# Side-chain requirements at a nanobody interface with an acyl-CoA thioesterase

A binder at this site on a gammaproteobacterial acyl-CoA thioesterase faces a problem of mixed chemistry. A helix presents aliphatic side chains and a methionine among polar residues, a neighbouring strand offers backbone groups and side-chain amides, and the surrounding loops carry both charged and nonpolar groups. Covering such a surface removes water from all of these at once, so the benefit of burying hydrocarbon has to be weighed against the cost of desolvating polar atoms.

The target sequence is: MLHRSFDEARCQLNGKDEHMNALGGVHGGVIFSLADIAFAMACNAGDAPYTGLQADIRYMSGAKDRVLIATATKVGSSKKFAHYEVLITDGLNNRVALFTSTCYRLAP

The starting binder, a nanobody of 116 residues, is: QLQLVESGGGLVQAGGSMRLSCAASGTIIDYTMGWHRQAPGKQRELVAKIFMDVYMYDDSVKGRFTISRDNTKNTVYLQMNSLKVEDTAVYYCAAQDYYNPDLDYWGQGTQVTVSS

The predicted pose of the binder on its target:
């Protein structure tokens, strides 16, 4: 694969107080945003621009620390579409959420 | 129209450090800012990206390079530590509109040369 270094786009967020919900956990909207940004960074790593068409998130567990890591992996593609999974883990490698998304090529 | 001007490049010994700056002509808050590099005879490759508080690095620079941004100065930085000869390249700053990803802008580049 010609773009091996970004087939798996690994993004990080260091949690701040504004990222926490009232119970002291990382807010679900922040987790979604991290996943969506990681997805966007991955699908736009090549020469052609892409826009997101769909996103789904499954929250699996609360993060145990404030370090969140999003690993975006392309799981399929065609001429106009690319499909990604984004696994969210914390700094202790606990599995926090699974996000899926599809992007569409913005090119003539 | 966003213009990007890189600075801070030059000659440095292996193991050394260098900080690159990218000054933007306007507000960068809605842009995914990034650094790319092109070594002689090779294709341009992504080094690092940042949008809001979310960042990513190419595996070859992880742990050695740090991307950061100052939205009040419309400036993006690349702190490069533990430099290796293979880091020698022209480094380019790039901005891609996060919400309109077909809009992107590139700087002219700055040369980084790492000598052994």
């Amino acid at each position: 694969m010609l773009h091996r270094s970004f087939d798996e786009a690994r993004c990080q967020l260091n949690g701040k107080d504004e990222h926490m919900n009232a119970l002291g956990g990382v807010h679900g909207g922040v987790i979604f945003s991290l996943a969506d940004i990681a997805f966007a960074m991955a699908c736009n790593a090549g020469d052609a621009p892409y826009t997101g068409l769909q996103a789904d998130i499954r929250y699996m567990s609360g993060a145990k620390d404030r370090v969140l890591i999003a690993t975006a992996t392309k799981v399929g593609s065609s001429k106009k579409f690319a499909h990604y999974e984004v696994l969210i883990t914390d700094g202790l490698n606990n599995r926090v959420a699974l996000f899926t998304s599809t992007c569409y090529r913005l090119a003539p | 129209q966003l213009q990007l001007v890189e600075s801070g490049g030059g000659l440095v010994q292996a193991g050394g450090s260098m900080r690159l700056s990218c000054a933007a002509s306007g507000t960068i808050i809605d842009y995914t800012m990034g650094w790319h590099r092109q070594a002689p005879g090779k294709q341009r490759e992504l080094v690092a990206k940042i949008f809001m508080d979310v960042y990513m690095y190419d595996d070859s620079v992880k742990g050695r390079f740090t991307i950061s941004r100052d939205n009040t100065k419309n400036t993006v930085y690349l702190q490069m530590n533990s430099l290796k000869v293979e880091d020698t390249a022209v480094y380019y700053c790039a901005a891609q509109d996060y919400y309109n990803p077909d809009l992107d802008y590139w700087g002219q580049g700055t040369q980084v040369t790492v000598s052994s």

Residues are numbered sequentially along each chain, without an antibody numbering scheme. However plausible they appear, the structures and binding effects described here are all computed, and none has been measured. Each variant is made from and compared with the best design so far, called the reference.

## The CDR2 edge and its CDR1 neighbour

The first variant carries histidine in place of Tyr55, valine in place of Asp58 and glutamine in place of Pro101, and the result is a large loss of predicted binding relative to the starting design. In that design, binder Tyr55 pairs its backbone with target Gln12, lies against it, and hydrogen bonds to Gln12 and Asn14. Binder Pro101 rests on target Leu106, while Asp58 has no steady partner. The variant cannot be placed reliably on the target, and the loss cannot be assigned to any one substitution.

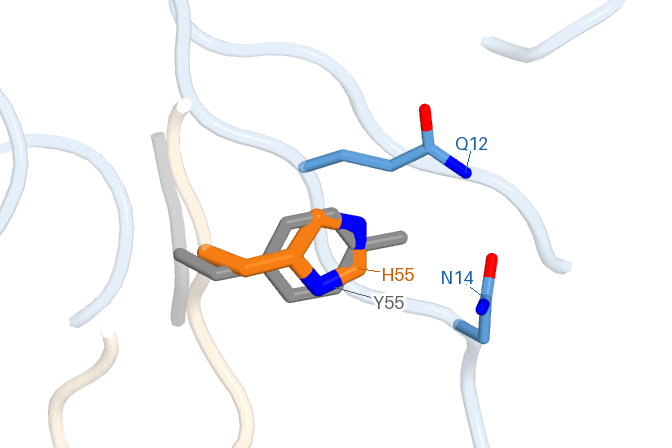
Histidine in place of binder Tyr55 near target Gln12 and Asn14, with the old side chain gray, the new one orange and target residues blue. The close-ups each come from a single predicted structure, whose polar contacts are dashed; a bond that most other predictions lack is treated as absent in the text.

With alanine in place of Asp53 and serine in place of both Tyr55 and Gln96, predicted binding falls sharply. In the reference, binder Asp53 forms a salt bridge with target Lys16, although it also lies near the like charge of Glu18, and binder Gln96 leans on target Asn44. Again no dependable pose emerges. Shortening all these side chains plausibly removes too much contact, but their separate shares are unknown.

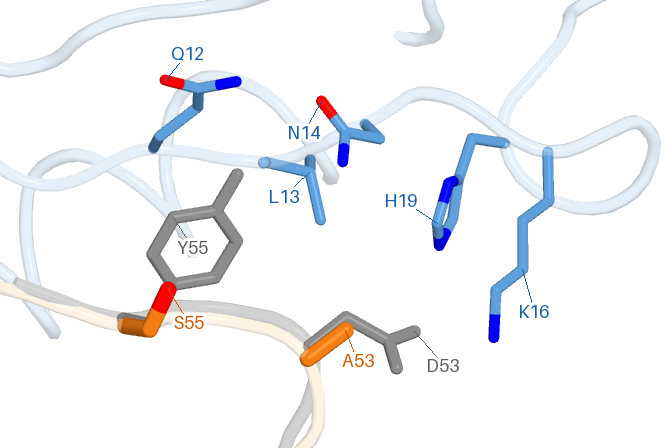
Serine in place of binder Tyr55 and alanine in place of Asp53, laid onto the reference pose beside target Gln12, Asn14 and Lys16.

Set against the reference, the variant with isoleucine in place of Thr32 is predicted to bind more tightly. Threonine at this CDR1 position only grazes target Met41, whereas isoleucine packs against it, and binder Val54 gains contact with target Leu13. A larger, wholly nonpolar side chain probably suits the methionine better than one bearing a hydroxyl. This variant becomes the reference.

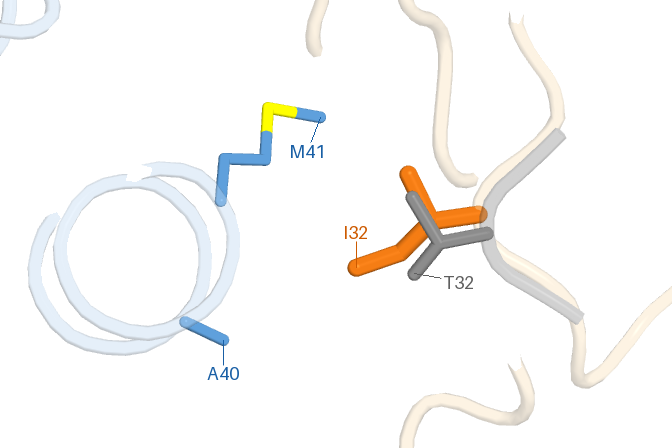
Isoleucine in place of binder Thr32, beside target Ala40 and Met41.

Introducing aspartate in place of Tyr55 is expected to lower binding. The backbone hydrogen bond to target Gln12 survives, but the packing on Gln12 and the other hydrogen bonds to Gln12 and Asn14 disappear. Because the substitution stands alone, it suggests that this side chain contributes something beyond backbone pairing, which a short carboxylate does not supply. Tyr55 stays in the reference.

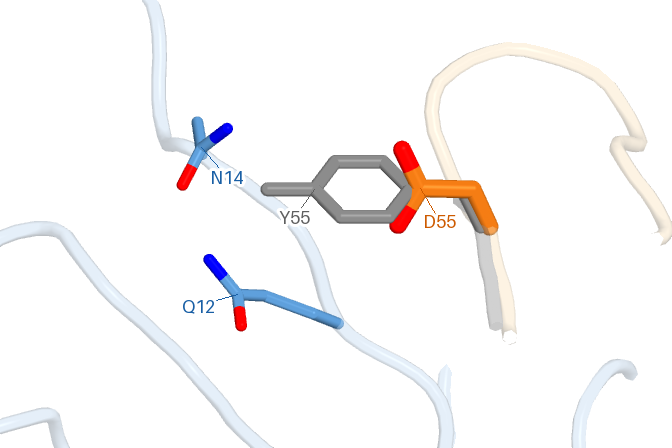
Aspartate in place of binder Tyr55, with target Gln12 and Asn14.

Modelled binding moves far downward with phenylalanine in place of Ile32, glutamate in place of Asp53 and threonine in place of Tyr55. Binder Phe32 reaches target Ala40 as well as Met41, and Glu53 preserves the salt bridge to target Lys16, but Thr55 retains only the backbone pairing. Elsewhere, binder Lys49 loses its hydrogen bond to the target Met41 backbone, and binder Val54 and Tyr98 part from target Leu13 and Ile37, respectively. The interface appears to loosen broadly, though no single substitution can be blamed.

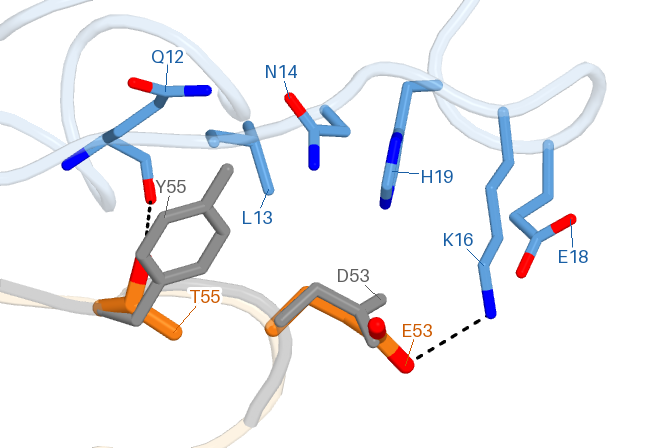
Glutamate in place of binder Asp53 and threonine in place of Tyr55, near target Gln12, Asn14, Lys16 and Glu18.

## CDR3 and the two sides of CDR2

With leucine in place of Tyr98, the modelled complex seems much more loosely bound. In the reference, this CDR3 tyrosine lies on Ile37 and Ala40 of the target helix and hydrogen bonds to Asp36. The leucine variant has no trustworthy pose from which to read new contacts. Leucine lacks both the flat ring and the hydroxyl, so hydrophobic character alone appears insufficient here.

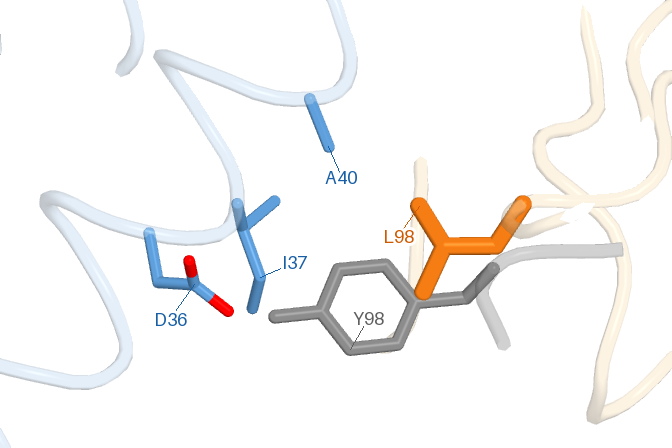
Leucine in place of binder Tyr98, with target Asp36, Ile37 and Ala40.

For arginine in place of Asp102, the computed result is a gain in binding over the reference. Both residues lie against target Pro49 and Leu106, but arginine adds a hydrogen bond to the Leu106 backbone. Its long aliphatic stem may also be a better neighbour for these nonpolar residues than a carboxylate held close to the main chain. Arg102 joins Ile32 in the new reference.

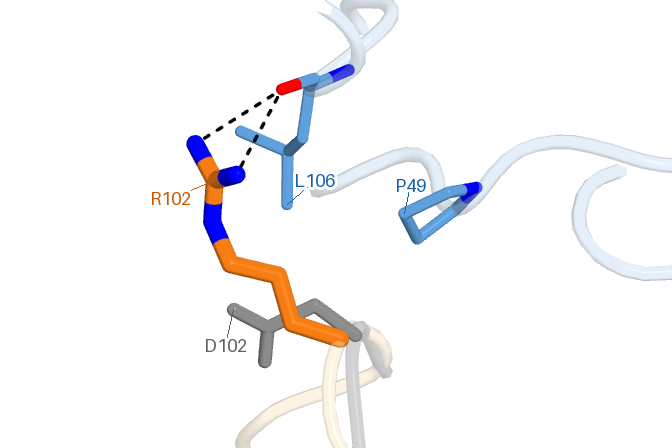
Arginine in place of binder Asp102, beside target Pro49 and Leu106.

With glycine in place of Asp58, predicted binding stays about level. In the current reference, binder Asp58 touches target Arg4 and forms a salt bridge with it, whereas glycine makes no lasting contact. That ion pair is absent from the starting complex and seems to be worth little, as is common when water competes for both charges. The substitution is not carried forward.

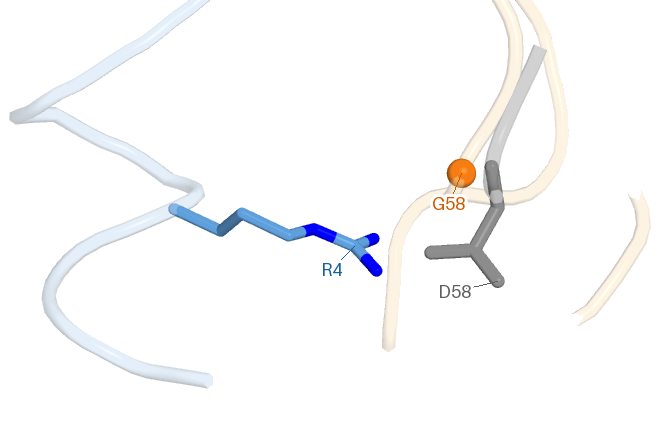
Glycine in place of binder Asp58, with target Arg4.

Compared with the reference, the variant with tyrosine in place of Val54 is predicted to bind far more weakly. Binder Val54 sits among target Cys11, Leu13, Leu34 and Ile37, in a nonpolar pocket where strand meets helix. No reliable arrangement is found for the variant. The likely explanation is that a bulky phenol cannot fit the space that valine occupies.

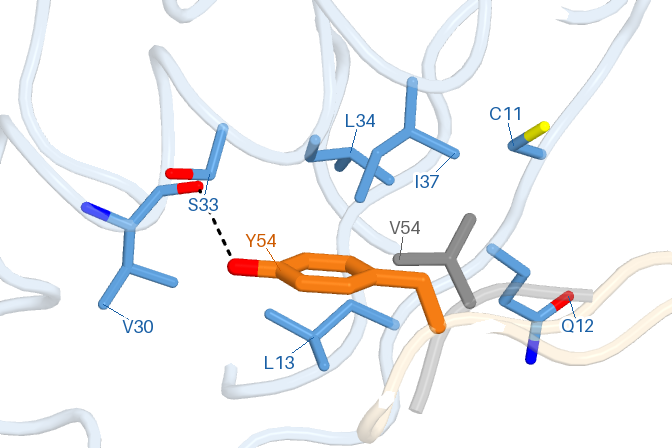
Tyrosine in place of binder Val54, among target residues including Cys11, Leu13, Leu34 and Ile37.

Introducing lysine in place of Asp104 raises predicted binding. The aspartate has no persistent contact with the target, while lysine donates a hydrogen bond to the backbone of target Gly46. Its greater reach presumably brings this loop within range, and the gain comes even though binder Arg102 gives up its hydrogen bond to target Leu106. The reference now carries Ile32, Arg102 and Lys104.

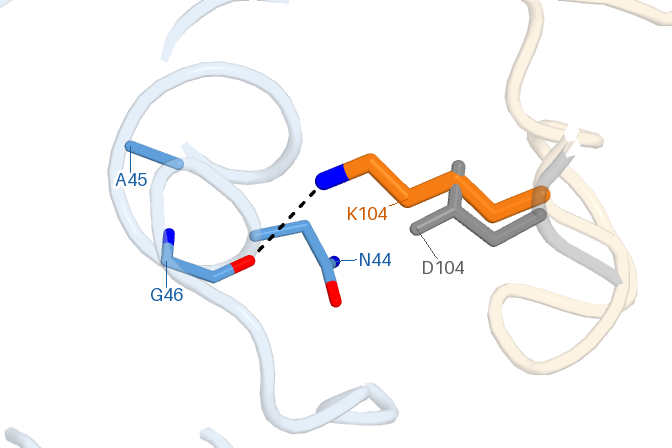
Lysine in place of binder Asp104, near target Asn44, Ala45 and Gly46.

After methionine is put in place of Val54, computed binding moves steeply downward. Methionine still meets target Leu13, Leu34 and Ile37, but it exchanges Cys11 for Ser33. Binder Tyr55 loses a hydrogen bond to target Gln12 and binder Pro101 leaves target Pro49, although binder Gln96 gains a hydrogen bond to target Asn44. Together with the tyrosine result, this suggests a pocket suited to a compact residue, where extra length disturbs other contacts. Val54 is retained.

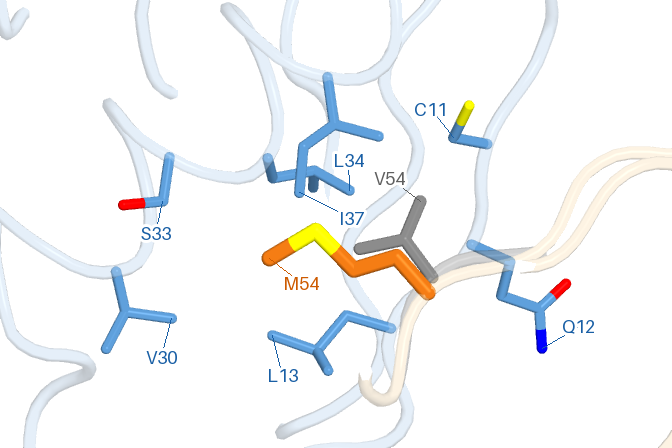
Methionine in place of binder Val54, with target Cys11, Leu13, Ser33, Leu34 and Ile37.

## The target strand and helix face

With glycine in place of Asp53, phenylalanine in place of Tyr55 and valine in place of Arg102, the predicted complex seems more tightly bound. Binder Gly53 only brushes target Gln12 and Leu13, giving up the salt bridge to Lys16 and contact with His19 but escaping the like charge of Glu18. Binder Phe55 keeps the backbone pairing and lies across target Gln12 and Asn14, so the tyrosine hydroxyl appears dispensable in this setting.

Binder Val102 maintains the packing on target Pro49 and Leu106, without the hydrogen bond that Arg102 makes to the target Ala107 backbone in the reference. In addition, binder Met52 now reaches target Ile37, and binder Gln96 hydrogen bonds to target Asn44. The gain cannot be divided among the three substitutions, and all pass into the new reference.

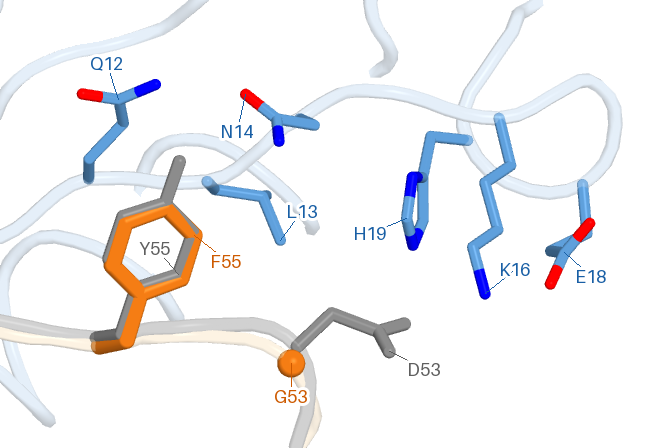
Phenylalanine in place of binder Tyr55 and glycine in place of Asp53, near target Gln12, Asn14, Lys16 and Glu18.

When tryptophan in place of Phe51, arginine in place of Phe55 and asparagine in place of Asp58 are examined together, the result is a large predicted loss. Binder Trp51 meets target Ile37 as phenylalanine does, but Arg55 loses the backbone pairing and merely skims the strand and target Met41. Binder Met52 and Tyr98 separate from target Ile37, and binder Val54 from target Leu13. New contacts arise elsewhere, including binder Asn58 and Leu46 against target Phe6 and a salt bridge from binder Arg44 to target Asp47. The pattern suggests that the nanobody shifts on the target, although the responsible substitution is not isolated.

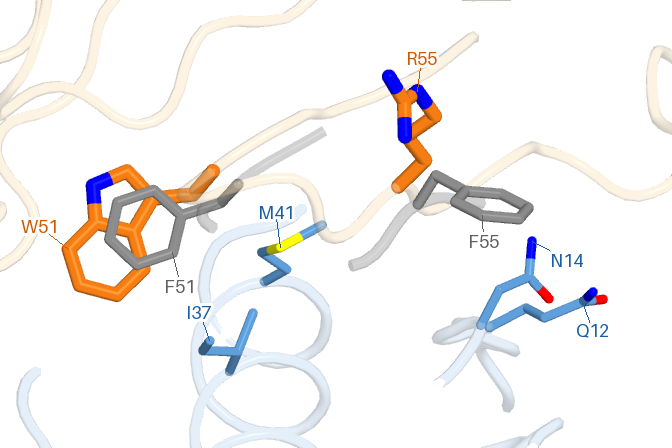
Arginine in place of binder Phe55 and tryptophan in place of Phe51, with target Gln12, Asn14, Ile37 and Met41.

With asparagine in place of Tyr98, modelled binding falls. Asparagine makes only glancing contact with target Ala40, and both the hydrogen bond to Asp36 and the packing on Ile37 are lost. Its amide can donate hydrogen bonds, but the side chain is probably too short to reach the tyrosine's partner.

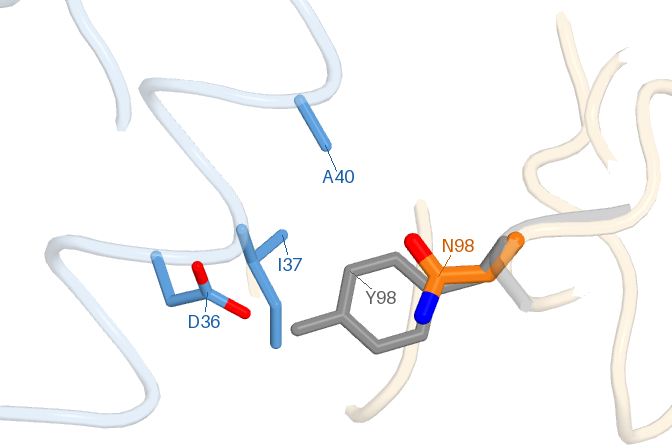
Asparagine in place of binder Tyr98, with target Asp36, Ile37 and Ala40.

Relative to the reference, the variant with isoleucine in place of Gly53 is computed to bind much more weakly. Isoleucine does settle against target Leu13, but binder Val54 loses that same residue, while binder Met52 and Phe55 lose target Ile37 and Asn14, respectively. A bulky, branched side chain here may distort CDR2, gaining a local contact at the expense of its neighbours.

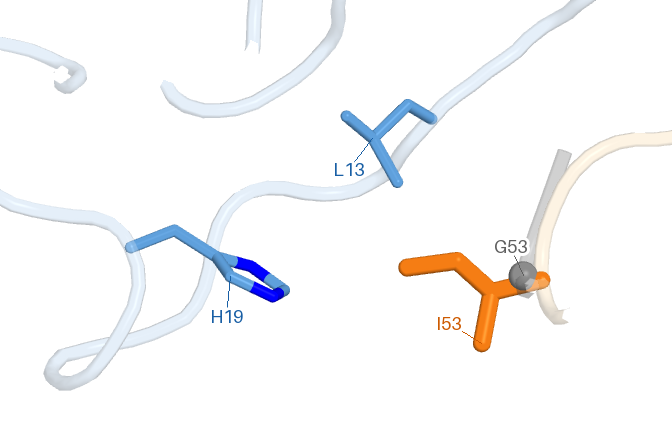
Isoleucine in place of binder Gly53, beside target Leu13 and His19.

Introducing glycine in place of Tyr98 is predicted to lower binding greatly. No steady contact remains with target Asp36, Ile37 or Ala40 from this position, and binder Gln96 also loses its hydrogen bond to target Asn44. Leucine, asparagine and glycine all fall short, which points to the combination of ring and hydroxyl as the useful feature. The contacts do not explain why asparagine is less costly than leucine.

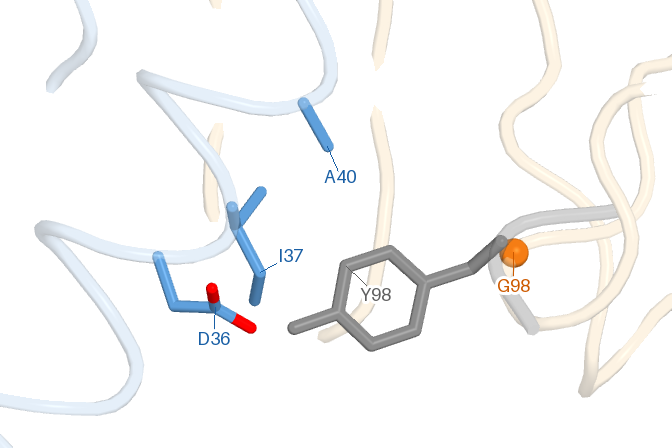
Glycine in place of binder Tyr98, with target Asp36, Ile37 and Ala40.

## The assembled interface

The best design of the series carries Ile32, Gly53, Phe55, Val102 and Lys104. It is predicted to bind far better than the starting design, and its interface is modelled with confidence.

Its sequence is: QLQLVESGGGLVQAGGSMRLSCAASGTIIDYIMGWHRQAPGKQRELVAKIFMGVFMYDDSVKGRFTISRDNTKNTVYLQMNSLKVEDTAVYYCAAQDYYNPVLKYWGQGTQVTVSS

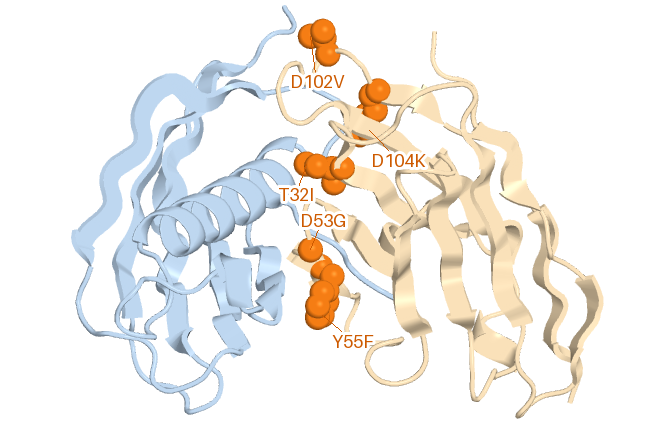
The whole final complex, with the target pale blue, the binder pale orange and the side chains that differ from the start as orange spheres.

The predictions favor a binder that covers the target helix with nonpolar surface: Ile32 and Met56 against target Met41, and Phe51 and Met52 against target Ile37. They favor a compact valine at binder position 54, between helix and strand, and a tyrosine at position 98 that packs on the helix while bonding to target Asp36. At position 55, the preferred designs have a six-membered aromatic ring, with the backbone paired to target Gln12, and glycine serves much better than isoleucine at nearby position 53.

Around this core, binder Pro101 and Val102 cover target Pro49 and Leu106, and binder Lys49, Gln96 and Lys104 hydrogen bond to the target's Met41 backbone, Asn44 and Gly46 backbone, respectively. Salt bridges to target Arg4 and Lys16 appear dispensable. The changes to avoid, according to the predictions, are a larger side chain at position 54, branched bulk at 53, a short polar residue at 55, and a smaller, nonaromatic replacement for Tyr98.